# Nanobody mutations at the interface with an *Acinetobacter* initiator Rep protein domain

One tyrosine on the target takes contacts from five different residues of the starting nanobody, drawn from all three CDRs and the framework. The target is an initiator Rep protein domain-containing protein from *Acinetobacter*, possibly a single domain of it.

Target sequence: MHSFSVKELDQLIENDLKEKKKSSKLLIGYKLFNDLMNDPKFYAEVTDSALSATKRKYKNLKIKITTDKYQLHFE

Starting nanobody: QVQLQESGGGLEQPGGSLRLSCATSGVISSFNHVGWYRQAPGKQRELVATFGTDEDKNYADFVEGRFTISRDNAKNTVYLQMNGLRPEDTAVYYCHALRIPPTSYGFPLYWGQGTQVTVSS

Folding the sequences together gives this model.
């Protein structure tokens, strides 16, 4: 199976912005999130983005980790 | 409470080598990711290397093959072997670790206190 990449995520984020959906959150399944964290640029942005001791962002979207292993959803 | 302690920093000449160590007070294999950041004076902290859950090793572009991250689970220690050191590698190097819970709006980051690496001719 094809692994989902940070480049593919970035394209989805860009498409969401072009459609003016005003999303503020990115729901990411925990296995997908672990896979994305192997990309050093994604890792660095998420770990540098602290809104508080625990809350993180990617490209101005708040991250919520979910129990559906490979979920990817904009809210 | 997780505690991380770095060691192995020091003064080196360009082209030299250092091996950094980070001892953890917990079980190192329980972290989804462990790794190294660095921060030079007046600059933003930047990622150097990570060791992921599937034993993936990942490096920032500036590493250019000169550094190697590794993990010793029996000793609860992560290492950074630094070869081909350059003056621009001068920084405080921080060990960090994190766990990714199955559901959360985020996750805590754990940091060491840092070890100084200085590269000068």
């Amino acid at each position: 199976m094809h692994s989902f990449s940070v480049k593919e995520l970035d394209q989805l984020i860009e498409n969401d912005l072009k459609e003016k959906k005003k999303s503020s959150k990115l729901l990411i399944g925990y296995k997908l999130f672990n896979d994305l964290m192997n990309d050093p640029k994604f890792y660095a942005e998420v770990t540098d983005s602290a809104l508080s001791a625990t809350k993180r962002k990617y490209k101005n979207l708040k991250i919520k980790i979910t129990t559906d292993k490979y979920q990817l959803h904009f809210e | 409470q997780v505690q991380l302690q770095e060691s192995g920093g020091g003064l080196e000449q360009p082209g030299g080598s250092l091996r950094l160590s980070c001892a953890t007070s917990g079980v190192i294999s329980s972290f989804n990711h462990v790794g190294w950041y660095r921060q030079a004076p007046g600059k933003q902290r930047e990622l150097v290397a990570t060791f992921g859950t599937d034993e993936d090793k990942n490096y920032a572009d500036f590493v250019e093959g000169r550094f190697t991250i590794s993990r010793d689970n029996a000793k609860n220690t992560v290492y950074l072997q630094m070869n081909g050191l350059r003056p621009e590698d001068t920084a405080v190097y921080y060990c960090h670790a994190l766990r990714i819970p199955p559901t959360s709006y985020g996750f805590p980051l754990y940091w060491g206190q840092g070890t100084q690496v200085t590269v000068s001719s």

Numbering runs sequentially along each chain as shown, not by an antibody scheme.

The tyrosine is the target's Tyr43. Around it lie helical residues, including Met37, Asn38 and Pro40, and a strand carrying Ile63, Lys64 and Ile65. In the starting nanobody, His33, Leu47, Thr50, His96 and Leu98 all meet Tyr43, while the rest of CDR3 reaches the strand and the loop around the target's Arg56. Every structure and every binding outcome described here is computed, not measured.

Each mutant below is compared with the template, meaning the best design so far. The first template is the starting nanobody.

## L98F and P108G

Both mutations fall in CDR3. Leu98 sits against the target's Met37 and Tyr43, and Pro108 only grazes Ala53, Thr54 and Arg56. Swapped into the template, the L98F and P108G pair is predicted to impair binding to the target, so the template stays as it is. The model offers no trustworthy placement for either new residue. Phenylalanine is bulkier than leucine and may fit poorly at position 98, but the pair does not show which mutation costs more.

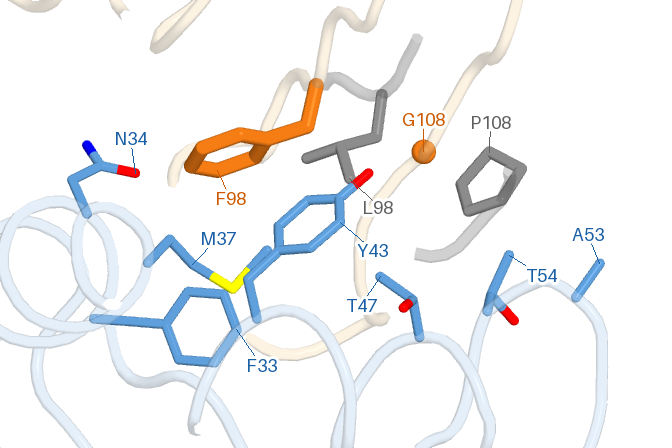
L98F and P108G beside target residues including Met37, Tyr43, Ala53 and Thr54, with the old side chains in gray, the new ones in orange and the target in blue. The close-ups each come from a single predicted structure, whose polar contacts are dashed; the text follows the consensus of the predictions, so the two can differ.

## H33N and D56Y

His33, in CDR1, contacts the target's Met37, Asn38 and Tyr43. Asp56, in CDR2, hydrogen-bonds to Asn38 and rests against it. With H33N and D56Y introduced, the predicted affinity of the binder for the target holds steady, and the template is kept. Neither new side chain is placed with confidence, so the contacts do not explain the result. Opposing effects could also be hidden within the pair.

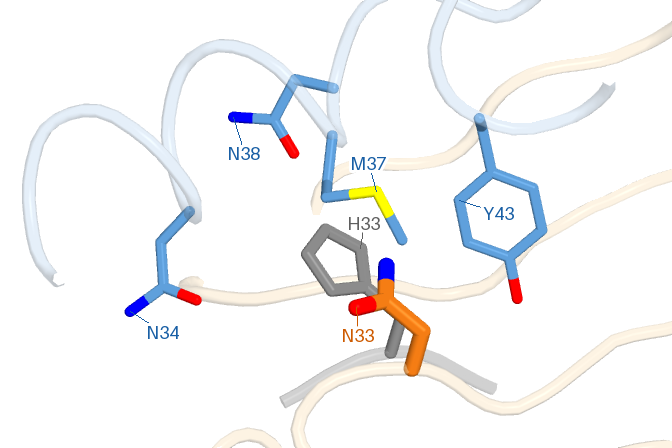
H33N near Asn34, Met37, Asn38 and Tyr43 of the target.

## H33F

This mutant changes only His33, the CDR1 residue that touches the target's Met37, Asn38 and Tyr43. Summary for H33F: a predicted improvement. The mutation enters the template. Phe33 keeps all three contacts and adds the target's Asn34, while the binder's Asn58 gains a hydrogen bond to Asn38. Phenylalanine is more hydrophobic than histidine, which probably suits Met37 and the ring of Tyr43. As the only mutation here, H33F can take the credit.

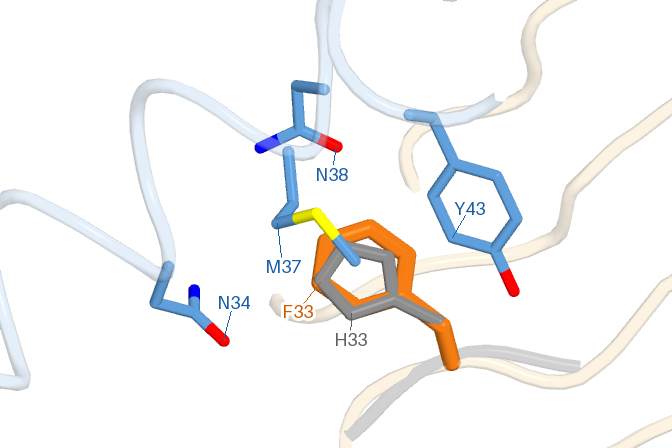
H33F against Asn34, Met37, Asn38 and Tyr43 of the target.

## T103E and Y105G

Thr103 and Tyr105 are CDR3 residues facing the target's strand, where they contact Thr67 and Lys64 respectively. Swapped into the template, the T103E and Y105G pair is predicted to impair binding to the target, and neither mutation is kept. Glu103 still meets Thr67, whereas Gly105 just brushes Ile63 and Lys64. Away from the mutated sites, the binder's Asn58 loses its hydrogen bond to Asn38. That loss may contribute, but the pair leaves the separate effects unresolved.

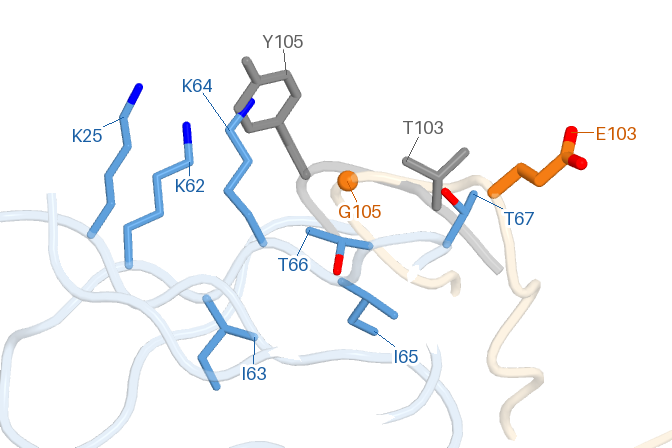
T103E and Y105G along the target's strand, with Ile63, Lys64, Ile65 and Thr67 among the residues drawn.

## P108Y

Pro108 lies near the end of CDR3 and makes only slight contact with the target's Ala53 and Thr54. With P108Y introduced, the predicted affinity of the binder for the target falls, and proline remains in the template. Tyr108 has no reliable position in the model. Tyrosine is much larger than proline, so crowding is a plausible cause, though no modelled contact confirms it.

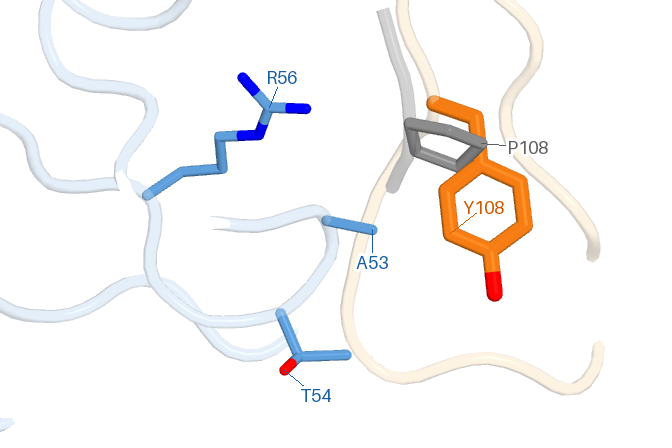
P108Y near Ala53, Thr54 and Arg56 of the target.

## F33T, P101F and S104Y

Phe33, in CDR1, covers the target's Asn34, Met37, Asn38 and Tyr43. In CDR3, Pro101 skims Tyr30 and Ile65, and the backbone of Ser104 hydrogen-bonds with the backbone of Ile65. Summary for F33T, P101F and S104Y: a large predicted setback, leaving the template unchanged. None of the three replacements settles into a dependable pose. Threonine is smaller than phenylalanine and lacks its ring, so lost coverage at position 33 is one likely contributor among three.

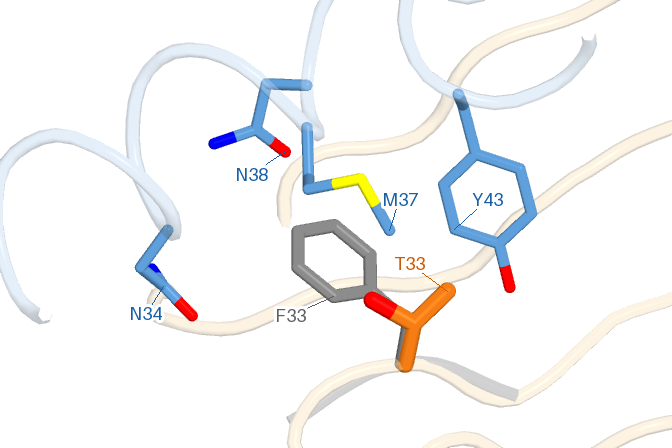
F33T laid onto the earlier design's pose, with Asn34, Met37, Asn38 and Tyr43 of the target.

## N32H and I100E

Asn32, in CDR1, hydrogen-bonds to the target's Asn34. Ile100, in CDR3, nestles against Phe33, Asn34 and Ile65 of the target. Swapped into the template, the N32H and I100E pair is predicted to impair binding to the target severely, and the template carries on without it. The model cannot place His32 or Glu100 with assurance. Glutamate would bring a negative charge to a spot where isoleucine meets hydrophobic residues, a likely but unisolated cost.

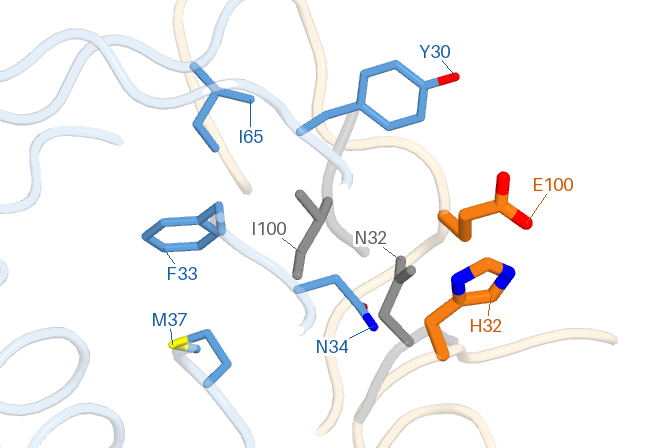
N32H and I100E laid onto the earlier design's pose, near Tyr30, Phe33, Asn34, Met37 and Ile65 of the target.

## P101V and Y105G

Both positions are in CDR3. Pro101 has marginal contact with the target's Tyr30 and Ile65, and Tyr105 lies against Lys64. With P101V and Y105G introduced, the predicted affinity of the binder for the target rises by a large margin. Both mutations join the template.

Val101 makes no lasting contact, but the backbone of Gly105 now hydrogen-bonds with that of Ile65, taking over from Ser104. The binder's Pro102 gains Ile65 and Thr67, and its Phe107 gains Ile63. In exchange, Asn32 loses its bond to Asn34 and Leu98 its contact with Tyr43. Removing the bulky Tyr105 side chain may let the loop meet the strand more closely. Y105G also occurs in the weaker pair with T103E, so it cannot be given sole credit.

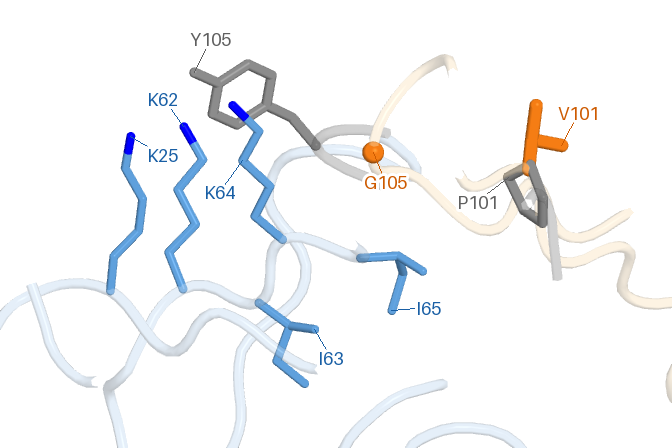
P101V and Y105G near Ile63, Lys64 and Ile65 of the target.

## H96L and P102Y

His96 and Pro102 are both in CDR3. His96 hydrogen-bonds to the target's Tyr43 and rests against it, while Pro102 contacts Tyr30, Ile65 and Thr67. Summary for H96L and P102Y: a large predicted setback, with the template retained. Neither new residue has a pose that can be trusted. Leucine's side chain cannot replace the hydrogen bond from His96, which may explain part of the loss. The contribution of P102Y remains unknown.

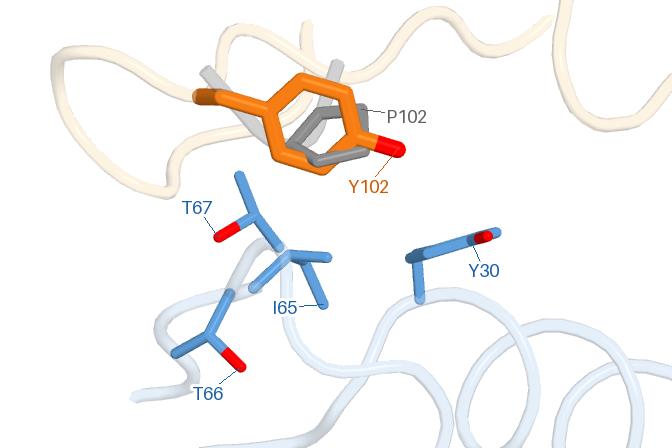
P102Y near Tyr30, Ile65, Thr66 and Thr67 of the target.

## L98P and L109Y

These mutations replace two CDR3 leucines. Leu98 contacts the target's Met37, and Leu109 lies along Thr47 and Arg56. Swapped into the template, the L98P and L109Y pair is predicted to impair binding to the target severely, so both leucines stay. The new side chains cannot be located confidently. Proline has a smaller side chain than leucine to offer Met37, while tyrosine is bulkier than the leucine it replaces. Either mismatch could matter.

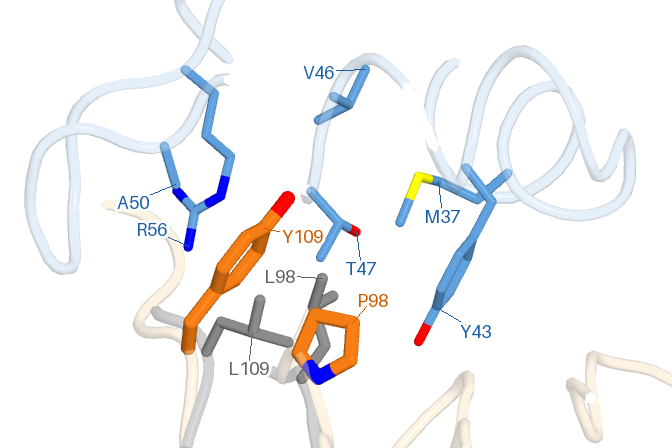
L98P and L109Y near Met37, Tyr43, Thr47 and Arg56 of the target.

## G105F

Gly105, in CDR3, holds the target's strand through a hydrogen bond between its backbone and that of Ile65. With G105F introduced, the predicted affinity of the binder for the target falls, and glycine stays in the template. Phe105 gains contact with Lys64, but the backbone bond to Ile65 disappears. The new side chain probably does not repay that loss. With only one residue changed, the comparison favors glycine over phenylalanine in this template.

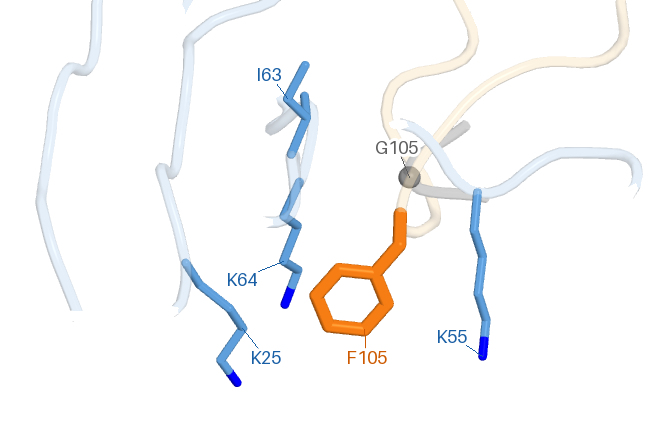
G105F with the old binder laid onto the new pose, near Lys55, Ile63 and Lys64 of the target.

## F33P, L98V and I100F

The binder's Phe33 contacts Asn34, Met37, Asn38 and Tyr43 of the target from CDR1. In CDR3, Leu98 meets Met37, and Ile100 meets the target's Phe33, Asn34 and Ile65. Summary for F33P, L98V and I100F: a large predicted setback, and the template does not change. No replacement has a well-supported pose. Proline lacks the aromatic ring that covers Tyr43, a probable cost, but three simultaneous mutations prevent a firm assignment.

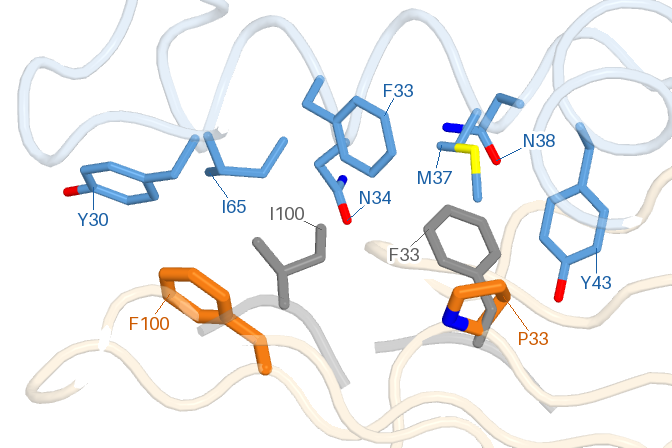
F33P and I100F laid onto the earlier design's pose, near Phe33, Met37, Tyr43 and Ile65 of the target.

## T53S, N58D and F107T

Two of these residues are in CDR2. Thr53 contacts and hydrogen-bonds to the target's Asn34, while Asn58 hydrogen-bonds to Asn38, including its backbone, and touches Pro40. Phe107, in CDR3, meets Phe33, Val46, Arg56, Ile63 and Ile65. Swapped into the template, the T53S, N58D and F107T set is predicted to impair binding to the target severely, and is not kept. The new contacts cannot be read reliably. Threonine is smaller and more polar than phenylalanine, making it a likely poor match for the hydrophobic patch around position 107.

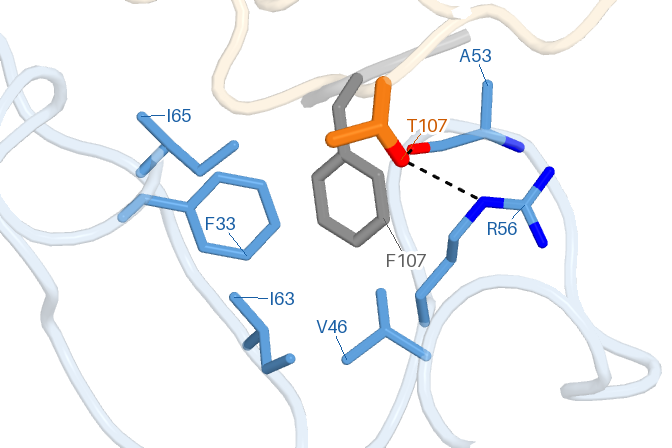
F107T near Phe33, Val46, Arg56, Ile63 and Ile65 of the target.

## D56R, F107I and P108D

Asp56, in CDR2, hydrogen-bonds to the target's Asn38. In CDR3, Phe107 spans Phe33, Val46, Arg56, Ile63 and Ile65, and Pro108 touches Ala53. With D56R, F107I and P108D introduced, the predicted affinity of the binder for the target rises. All three mutations enter the template.

The binder's Arg56 keeps contact with Asn38 but not the hydrogen bond. Ile107 retains the target's Phe33 and Arg56, and its backbone bonds with that of Thr54. Asp108 merely skims Thr54. Leu98 regains Tyr43, while Pro102 loses Ile65. Asp108's negative charge may suit the nearby basic Lys55 and Arg56 of the target, though no salt bridge is modelled. The gain belongs to the set, not to any one mutation.

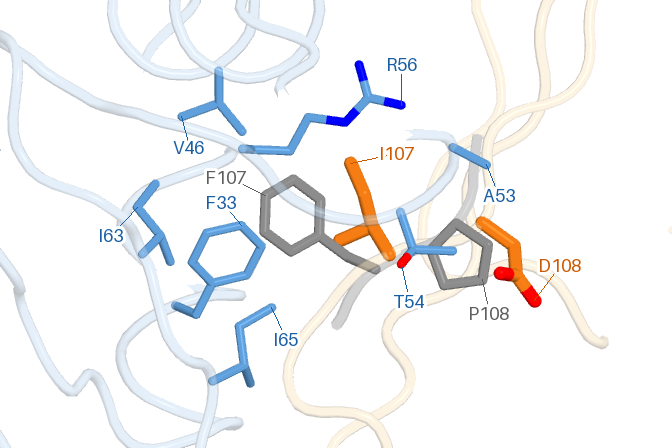
F107I and P108D near Phe33, Ala53, Thr54 and Arg56 of the target.

## F33V and S104V

The binder's Phe33, in CDR1, contacts Asn34, Met37, Asn38 and Tyr43. Ser104, in CDR3, uses its backbone to hydrogen-bond to the target's Lys55. Summary for F33V and S104V: a large predicted setback, so the template stands. Val33 reaches only Tyr43, and Val104 has no stable contact. Asn32 regains its hydrogen bond to Asn34, evidently without making up the difference. Valine's smaller side chain probably accounts for the reduced coverage at position 33, but the pair does not isolate its cost.

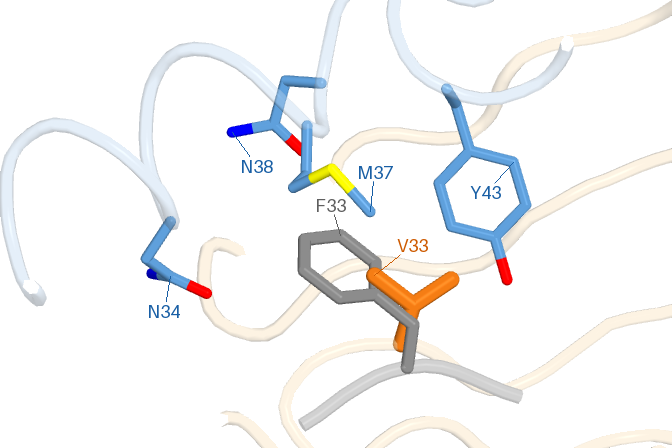
F33V near Asn34, Met37, Asn38 and Tyr43 of the target.

## T50V, L98Q and L109D

Thr50, in CDR2, touches the target's Tyr43. In CDR3, Leu98 contacts Met37 and Tyr43, and Leu109 contacts Thr47. Swapped into the template, the T50V, L98Q and L109D set is predicted to impair binding to the target severely, and the template is unaltered.

Val50 still meets Tyr43. Gln98 keeps Tyr43 and bonds to Thr47 but gives up Met37, while Asp109 forms a salt bridge with the target's Arg56. Elsewhere, Asn58 loses its hydrogen bond to Asn38, and Tyr37 exchanges its bond to Thr47 for simple contact. Polar glutamine probably suits Met37 less well than leucine does. Even so, the contacts do not fully explain so large a drop.

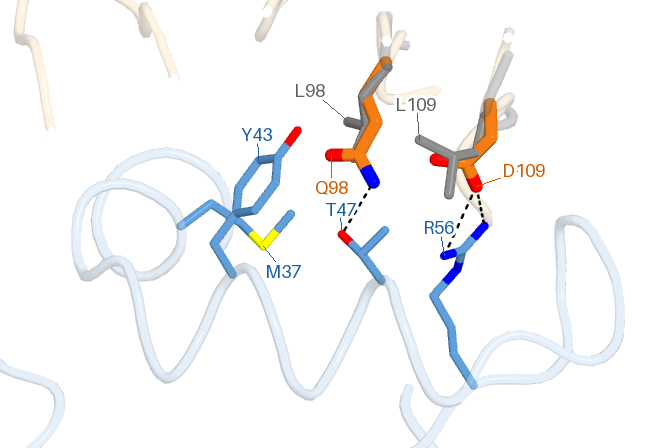
L98Q and L109D near Met37, Tyr43, Thr47 and Arg56 of the target.

## N58M, S104T and G106V

Asn58, in CDR2, hydrogen-bonds to the target's Asn38 and touches Pro40. In CDR3, the backbone of Ser104 bonds to Lys55, and Gly106 lightly meets Thr54 and Ile65. With N58M, S104T and G106V introduced, the predicted affinity of the binder for the target falls sharply. None of the three is adopted.

Met58 contacts Pro40 and Tyr43, Thr104 loses its hold on the target, and Val106 sits against Thr54. Leu98 also loses Tyr43, and Ile100 loses Asn34. Methionine cannot supply the side-chain hydrogen bond that Asn58 makes to Asn38, a likely part of the cost.

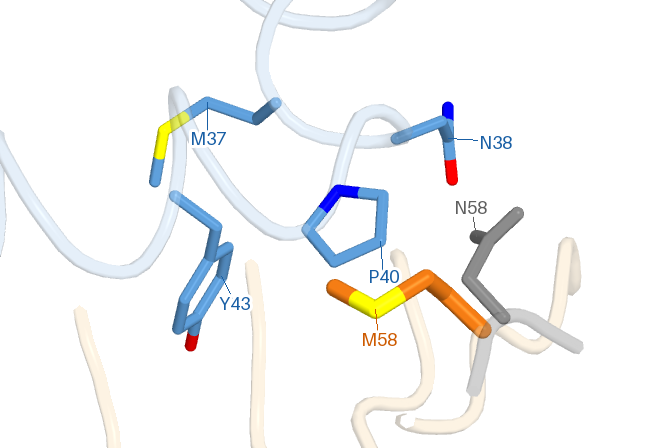
N58M near Met37, Asn38, Pro40 and Tyr43 of the target.

## The best design and what this target wants

The best design is the template carrying H33F, D56R, P101V, Y105G, F107I and P108D. It is predicted to bind far better than the starting nanobody.

Best design: QVQLQESGGGLEQPGGSLRLSCATSGVISSFNFVGWYRQAPGKQRELVATFGTDERKNYADFVEGRFTISRDNAKNTVYLQMNGLRPEDTAVYYCHALRIVPTSGGIDLYWGQGTQVTVSS

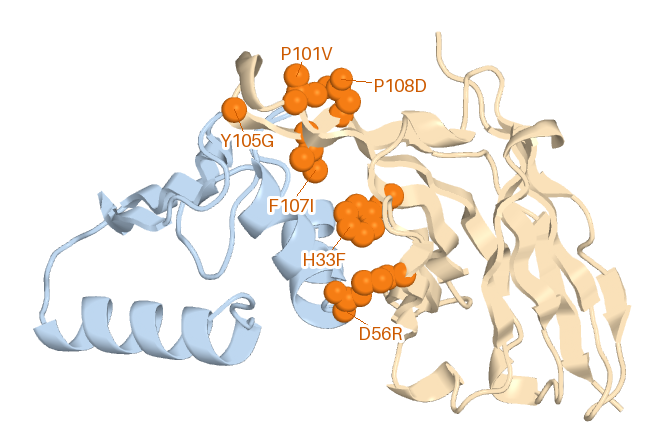
The whole complex, with the target in pale blue, the binder in pale orange and the side chains that differ from the start as orange spheres.

The predictions favor a hydrophobic center around the target's Met37 and Tyr43. Position 33 is best filled by phenylalanine, which beats histidine on its own; threonine, proline and valine appear only in mutants that lose badly. Leucine is the safest choice at 98, and isoleucine at 100, although their replacements are always tested alongside other mutations.

Polar partners belong at the edges of this center. The predictions support keeping His96 for Tyr43 and Asn58 for Asn38, with the caution that neither is changed alone. The framework also helps: Leu47 covers Pro40, Tyr43 and Ala44, Tyr37 bonds to Thr47, and Arg45 forms a salt bridge with Asp48.

Along the strand, glycine is favored at 105, where its backbone pairs with Ile65; phenylalanine there is worse by itself. Position 107 calls for a hydrophobic side chain: isoleucine appears in a winning set and threonine in a losing one. At 108, tyrosine is best avoided, while aspartate is acceptable within its winning set. Leucine remains the safer option at 109, since even a new salt bridge from aspartate accompanies a large predicted loss.

Overall, the predictions favor filling the Met37 and Tyr43 surface, preserving the hydrogen bonds around it and keeping bulk away from positions 105 and 108. An added contact is not enough if it displaces these.